The target was the DUF3703 domain-containing protein from Massilia.

Target sequence: MHPKLKRAYRAEMMAARRSYRKREDGSAMRHLEIAHVMAQQYVAPHVATHYWMLKIGLRRRSPLQVWGQLLRIVLGAIGSAVGTVPVGNTGGTNISMFRRLPVDPAIQRLLEK

Starting antibody Fv, numbered sequentially along each chain: VH: QVQLVQSGAEVKKPGSSVKVSCKASGGSLSYSRVSWVRQAPGQGLEWMGWIIPTYGDTNYAQKFQGRVIITADESSNTAYMELNSLKSEDTAVYYCAKSDYYPGLRPDPGEIDGLTIWGQGTMVTVSS VL: DIVLTQTPLSLPVSLGDQASISCRSSQSLLHSNGNTYLHWYLQKPGQSPKLLIYKVSNRASGVPDRFSGSGSGTDFTLKISRVEAEDLGVYFCSQESLDLPITFGAGTKLELK

Here is the predicted structure of the unmutated complex.
């Protein structure tokens, strides 16, 4: 992960953690979704986004989110390791884990560097 | 409310460079798009480029491509515009201005509400 | 680049008059997301520009309701219902989309007869 992308990813992950501590789960999920788009190509950062989404699922007592994120941790790690990822996927259980989505131009430019 | 305070006026010789600072106070430049706009004496507004400090993403007007470098330092909450190879026609007031910026994800579009906050301007005079 | 043509370039008025300023774009400013990113700025003598109207018709914070914006596609209008001394200066239209360079109209000077 090159320095500019790493810094942007860390900024979003820190914001997600703050929102999570404040019990602002919607804001936390949005930051994690942005971070997930940035991190899909990299095993550890990708898994970290799903881990925090799992924590939100546990807080919400949502079996769908918990099991969905556990699956995404395993399959996401494999996909990142072999370089097969659905670019632009936001990582939540509200969409298919295989769905590609349009990437914001600013994030796209970070990914291309 | 966020305020943008720019560095002081500068007098430069042709061929030199200038670097203007734009410091935000009362709020963060996070999730902002900071633009640089100049105005020659008696003329209109001319956009030079912008930066999204959180992401370091930049875009420059074609007229200035290769001569302008826009940077940001999040630790000091300051954006910078450097203009190289100065000419007399670069004599102008240089403004920084910001808009709020949020990336678009899923069906929600990104949001830009125009240049809501402007700095006081920095006069740069290029004379031989 | 998108060209914005303002008319008139100079608008002499008496205080209390109604004023109308036109801005025409070289291409439609309707974005695929349904928004139109056409803005109006006022620059009073010796001051920085100030946002008046954003996205065609929305008044910025602190802007009096005597200012109104309208239009669609390529044709836009700023109206001032009763000109006051504090309204004198140069008005600029601008377009600013997520994907395009920012451009400005040449300006319209609102001045006393």
């Amino acid at each position: 992960m090159h320095p500019k992308l790493k810094r942007a990813y860390r900024a979003e992950m820190m914001a997600a953690r703050r929102s999570y501590r404040k019990r602002e789960d919607g804001s936390a999920m949005r930051h994690l979704e942005i971070a997930h788009v940035m991190a899909q190509q990299y095993v550890a950062p990708h898994v970290a986004t799903h881990y925090w989404m799992l924590k939100i699922g546990l807080r919400r007592r949502s079996p769908l989110q918990v099991w969905g994120q556990l699956l995404r941790i395993v399959l996401g790690a494999i996909g990142s390791a072999v370089g097969t990822v659905p670019v632009g996927n936001t990582g939540g259980t509200n969409i298919s884990m295989f769905r590609r989505l349009p990437v914001d131009p600013a994030i796209q430019r970070l990914l291309e560097k | 409310q966020v305020q943008l305070v720019q560095s002081g006026a500068e007098v430069k010789k042709p061929g030199s460079s200038v670097k203007v600072s734009c410091k935000a106070s009362g709020g963060s430049l996070s999730y902002s798009r900071v633009s640089w706009v100049r105005q020659a004496p008696g003329q209109g507004l001319e956009w030079m480029g912008w930066i999204i400090p959180t992401y370091g993403d930049t875009n420059y007007a074609q007229k200035f491509q290769g001569r302008v470098i826009i940077t940001a330092d999040e630790s000091s909450n300051t954006a910078y515009m450097e203009l190289n190879s100065l000419k007399s026609e670069d004599t102008a007031v240089y403004y920084c201005a910001k808009s709020d910026y949020y990336p678009g994800l899923r069906p929600d579009p990104g949001e830009i509400d125009g240049l809501t906050i402007w700095g006081q301007g920095t006069m740069v005079t290029v004379s031989s | 680049d998108i060209v914005l043509t303002q008319t008139p370039l100079s608008l002499p008025v008496s205080l209390g008059d109604q004023a109308s300023i036109s801005c025409r774009s070289s291409q439609s400013l309707l974005h695929s997301n349904g928004n139109t990113y056409l803005h109006w700025y006022l620059q009073k003598p010796g001051q920085s520009p100030k946002l008046l109207i954003y996205k065609v018709s929305n008044r910025a914070s602190g802007v009096p309701d005597r200012f109104s914006g309208s239009g669609s596609g390529t044709d836009f209008t700023l109206k001032i219902s009763r000109v006051e001394a504090e309204d004198l200066g140069v008005y600029f239209c601008s377009q600013e989309s997520l994907d395009l360079p920012i451009t400005f109209g040449a300006g319209t000077k609102l001045e006393l007869k």

All structures were computational models, and all binding outcomes were predicted from them rather than measured.

The first trial made the heavy-chain swap T54N in CDR-H2, where threonine had only grazed the target's helical residues Ala8, Ala11 and Glu12. The mutant was predicted to bind less avidly than the starting design, which remained the reference. It could not be placed reliably on the target, so the cause was uncertain, though this site may have favored a compact, β-branched side chain.

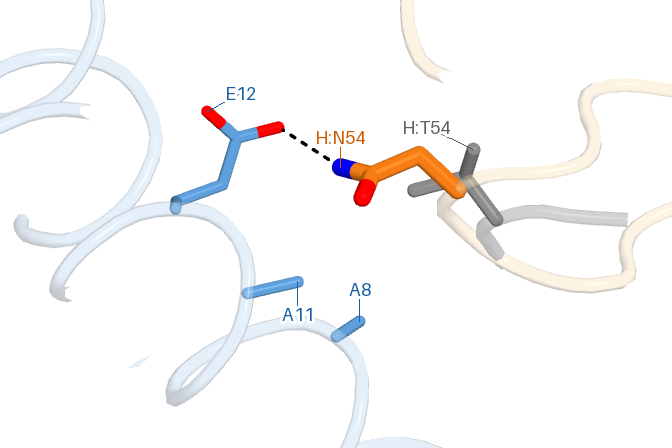
Heavy-chain T54N beside the target's Ala8, Ala11 and Glu12, with the old side chain in gray, the new one in orange and target residues in blue. The close-ups each come from a single predicted structure, whose polar contacts are dashed; the discussion ignores those that don't recur across predictions.

The neighboring heavy-chain Tyr55, which lay against the target's Ala8, Met38 and Leu110 and hydrogen-bonded to Glu12, was changed in Y55I. The swap was a predicted setback and yielded no dependable model of the complex. Isoleucine preserved hydrophobic character but presumably could not replace the ring's reach or its hydroxyl.

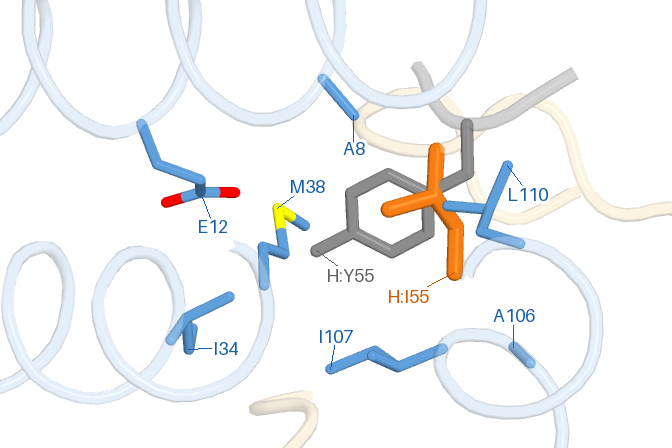
Heavy-chain Y55I with the target's Ala8, Glu12, Ile34, Met38, Ala106, Ile107 and Leu110.

Heavy-chain G56D added a carboxylate to CDR-H2 where glycine had made only slight contact with the target's Lys4. Following this swap, the target was expected to be bound better, and the mutant became the reference. Asp56 rested against Lys4, forming a salt bridge and a backbone hydrogen bond with it. This charge pairing probably outweighed the loss of contact between heavy-chain Asp57 and the target's Ala106.

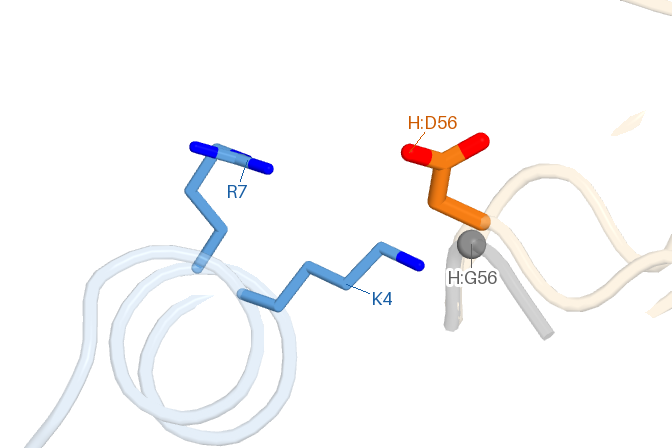
Heavy-chain G56D with the target's Lys4 and Arg7.

Heavy-chain Y55S replaced the tyrosine that now touched the target's Ala106 as well as Ala8, Met38 and Leu110, and still bonded to Glu12. Relative to the reference, predicted binding was far worse, with no reliable placement. Serine offered a hydroxyl, but was likely too short to reach Glu12 or cover the nonpolar surface.

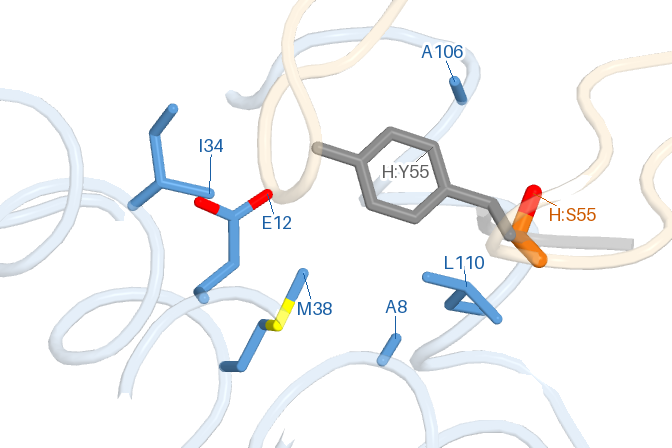
Heavy-chain Y55S, laid onto the earlier design's pose, with the target's Ala8, Glu12, Ile34, Met38, Ala106 and Leu110.

In CDR-H3, heavy-chain D108E lengthened an acidic residue that had no consistent contact with the target. The mutant was predicted to bind about as well as the reference and was not retained. Glu108 did reach the target's Arg30 and form a salt bridge. Exposure to water and the cost of ordering a flexible side chain may have offset that gain.

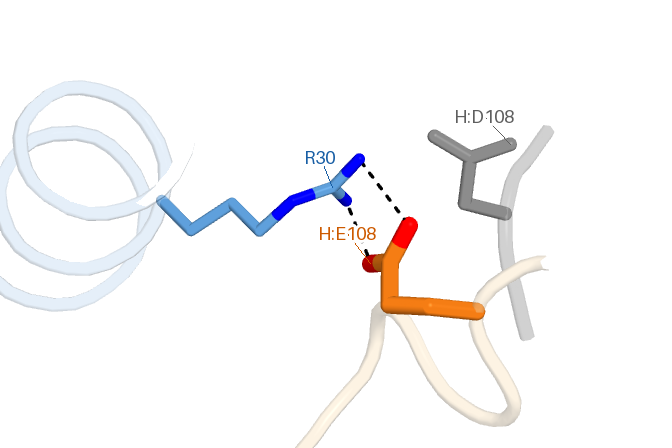
Heavy-chain D108E with the target's Arg30, the old binder laid onto the new pose.

Heavy-chain I52L shifted the branch point of a CDR-H2 side chain that just brushed the target's Ala106. The change was computed to be neutral and was set aside. Leucine made the same marginal contact, while heavy-chain Pro103 and Leu105 lost their packing against the target's Ile34 and Thr90, respectively, without evident cost.

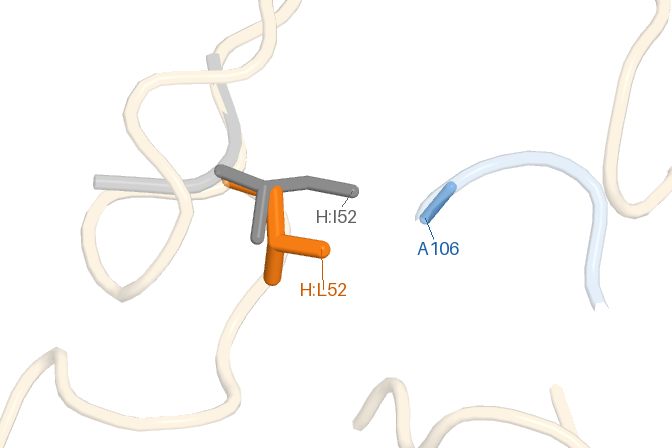
Heavy-chain I52L with the target's Ala106.

Heavy-chain Y102W enlarged a CDR-H3 ring that sat against the target's Arg30, His31 and Ile34 and hydrogen-bonded to His31. The target was expected to be bound about as well as before, and the reference stood. Tryptophan kept the packing but lost the hydrogen bond, suggesting that aromatic coverage of this helix mattered more than the hydroxyl.

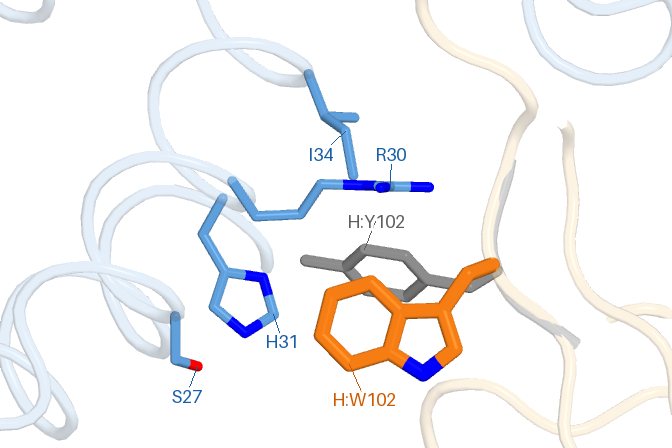
Heavy-chain Y102W with the target's Ser27, Arg30, His31 and Ile34.

In CDR-H1, heavy-chain Y31F removed the hydroxyl from a tyrosine that hydrogen-bonded to the target's Glu12 and leaned on Glu12 and His31. Relative to the reference, the mutant was predicted to bind better, and it was carried forward. Phe31 gave up the hydrogen bond but extended its packing to Ala11 and Ala15, while heavy-chain Asp57 lost its packing against the target's Arg109. A wholly nonpolar ring apparently suited the flat patch offered by these alanines.

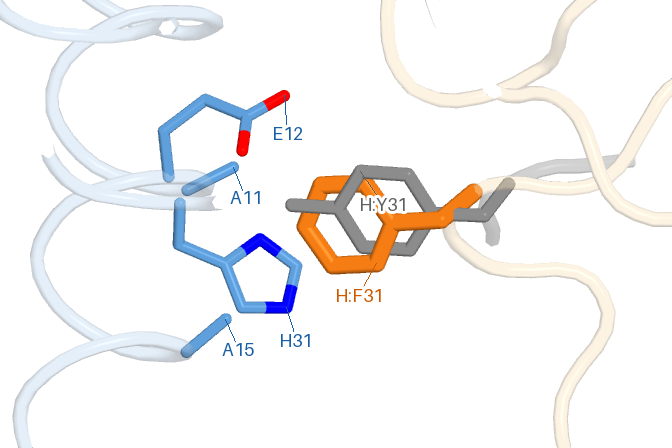
Heavy-chain Y31F with the target's Ala11, Glu12, Ala15 and His31.

Heavy-chain Y55N put an amide in place of the ring that spanned the target's Ala8, Met38, Ala106 and Leu110 and bonded to Glu12. The mutant was predicted to bind far less avidly than the reference, and its position on the target was unresolved. Like serine, asparagine was probably too small and polar for this largely hydrophobic site.

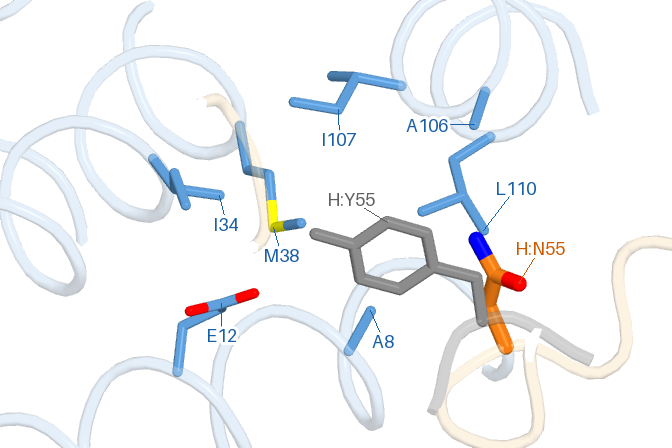
Heavy-chain Y55N, laid onto the earlier design's pose, with the target's Ala8, Glu12, Ile34, Met38, Ala106, Ile107 and Leu110.

Heavy-chain T54R introduced a long, positive side chain where threonine lightly touched the target's Ala8 and Ala11. The result was a large predicted setback, without a trustworthy complex. Although the target's Glu12 was nearby, arginine fared worse than asparagine had, consistent with a site that had little room for anything larger than threonine.

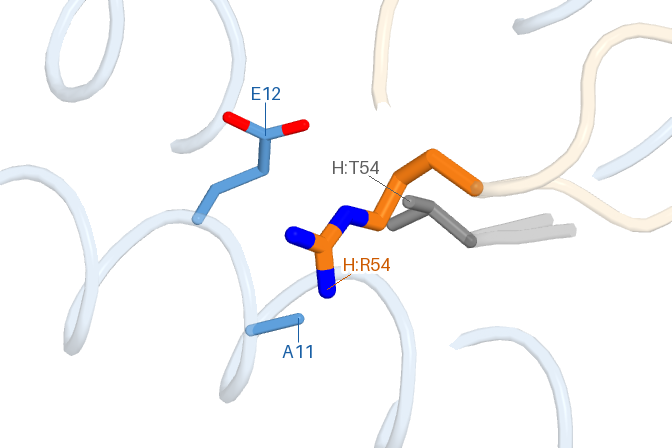
Heavy-chain T54R with the target's Ala11 and Glu12.

Heavy-chain F31P exchanged the ring covering the target's Ala11, Glu12, Ala15 and His31 for proline. Following the swap, the target was expected to be bound worse, so phenylalanine stayed. Pro31 made no lasting contact, and heavy-chain Tyr101 no longer rested on the target's Ala106. Proline likely lacked the reach of either aromatic residue and may also have altered the loop.

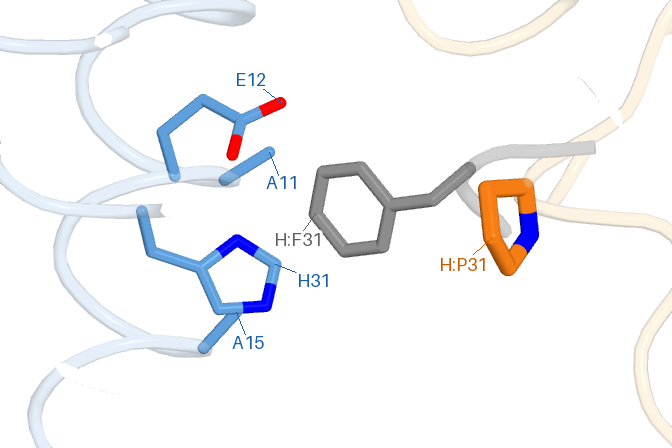
Heavy-chain F31P with the target's Ala11, Glu12, Ala15 and His31.

Light-chain D99R reversed the charge of a CDR-L3 residue that lay against the target's Pro105. Relative to the reference, predicted binding was about the same, and the swap was dropped. Arg99 had no persistent contact with the target, which suggested that the original contact had contributed little.

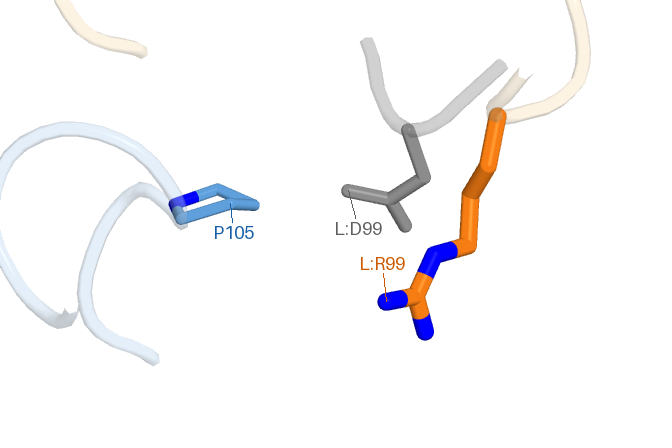
Light-chain D99R with the target's Pro105.

Heavy-chain P107G removed a CDR-H3 proline that had no regular contact with the target. The mutant was predicted to bind more avidly and became the reference. Gly107 only skimmed Leu101 and Pro102 in a target loop, too little to explain the gain. Freeing the backbone may have let CDR-H3 settle more favorably.

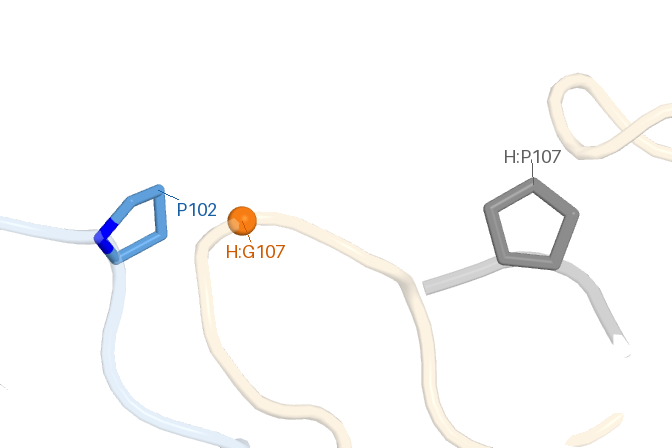
Heavy-chain P107G with the target's Pro102, the old binder laid onto the new pose.

Heavy-chain G104H added a side chain to the CDR-H3 glycine that made a backbone hydrogen bond to the target's Asp104. This was a neutral change in the predictions, and glycine was kept. The bond persisted with histidine, and heavy-chain Asp56 regained a backbone hydrogen bond to the target's Lys4. Position 104 seemed to contribute through the backbone bond, with room to spare for a side chain.

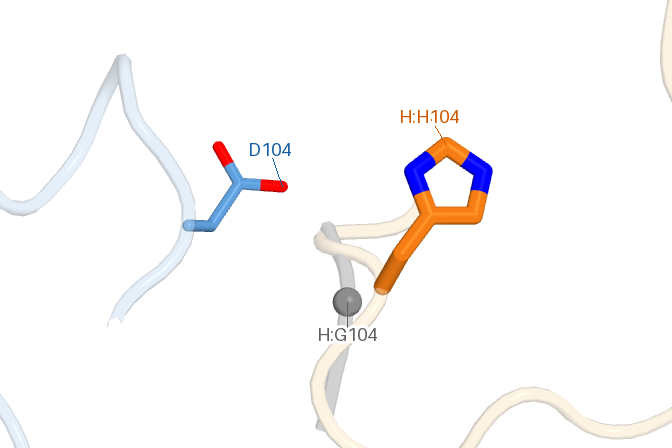
Heavy-chain G104H with the target's Asp104.

Heavy-chain Y55E substituted an acid for the tyrosine that bonded to the target's Glu12 and nestled among Ala8, Met38, Ala106, Ile107 and Leu110. The target was expected to be bound far worse than by the reference, and no convincing arrangement emerged. Glutamate would have put a charge among nonpolar residues and near the like-charged Glu12. Of the replacements tried here, only hydrophobic isoleucine had avoided a large predicted loss.

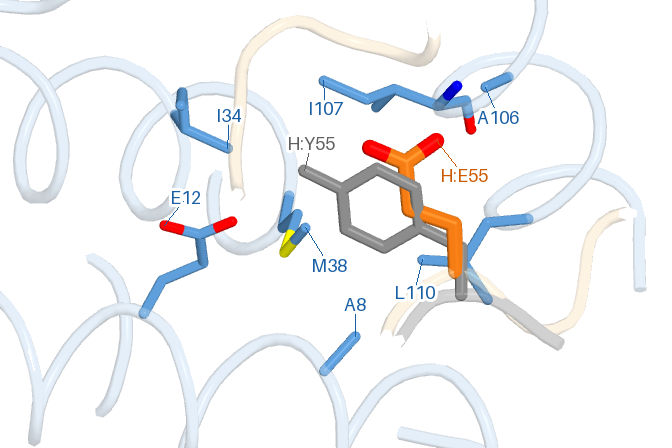
Heavy-chain Y55E, laid onto the earlier design's pose, with the target's Ala8, Glu12, Ile34, Met38, Ala106, Ile107 and Leu110.

Heavy-chain I52L was tried again, now in a reference that had acquired Y31F + P107G, where isoleucine still only brushed the target's Ala106. The mutant was predicted to bind better and was adopted. Leucine's own contact remained marginal, but heavy-chain Asp56 gained a salt bridge to the target's Lys113, and heavy-chain Tyr101 came to rest against its Asp104. Since the same swap had been neutral earlier, any benefit was probably indirect and dependent on the surrounding loops.

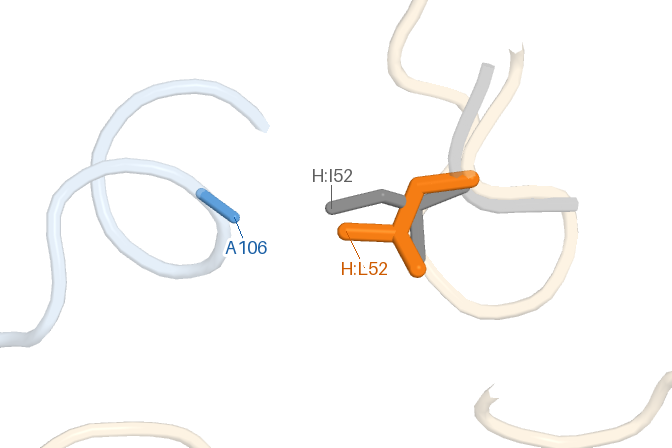
Heavy-chain I52L with the target's Ala106.

The best design overall carried heavy-chain Y31F + I52L + G56D + P107G. It was predicted to bind far better than the starting antibody, although its modeled interface was only moderately confident.

Final sequence: VH: QVQLVQSGAEVKKPGSSVKVSCKASGGSLSFSRVSWVRQAPGQGLEWMGWILPTYDDTNYAQKFQGRVIITADESSNTAYMELNSLKSEDTAVYYCAKSDYYPGLRGDPGEIDGLTIWGQGTMVTVSS VL: DIVLTQTPLSLPVSLGDQASISCRSSQSLLHSNGNTYLHWYLQKPGQSPKLLIYKVSNRASGVPDRFSGSGSGTDFTLKISRVEAEDLGVYFCSQESLDLPITFGAGTKLELK

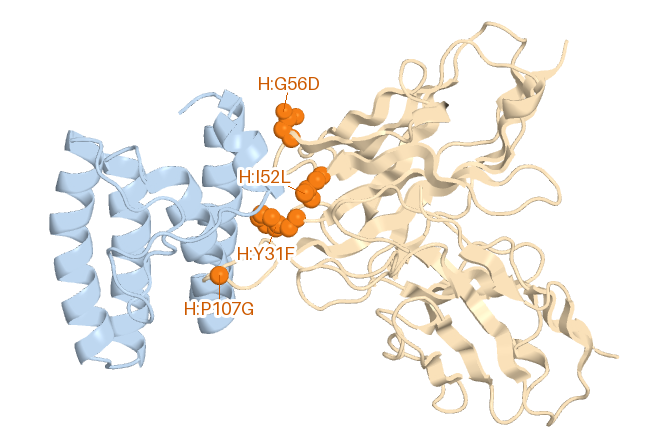
The final complex, with the target in pale blue, the binder in pale orange and the side chains that differ from the start as orange spheres.

Taken together, the predictions favored aromatic coverage of the target's helices, supported by complementary charges. Heavy-chain position 55 needed tyrosine, which combined packing against the target's Met38, Ala106, Ile107 and Leu110 with a hydrogen bond to Glu12. Heavy-chain position 31 did best with phenylalanine over the target's Ala11, Glu12, Ala15 and His31. Aspartate was favored at heavy-chain position 56, between the target's Lys4 and Lys113, while the untested Asp57 beside it paired with Arg109.

In the final model of heavy-chain CDR-H3, Tyr101 and Gly104 hydrogen-bonded to the target's Asp104, Pro103 and Leu105 covered its Ile34, and Arg106 paired with its Glu33; of these, only Gly104 was varied. The predictions preferred glycine to proline at heavy-chain position 107, accepted either tyrosine or tryptophan at 102, and favored leucine at 52 only in the later background. They argued against larger side chains at heavy-chain position 54, proline at 31, and smaller, polar or acidic residues in place of Tyr55.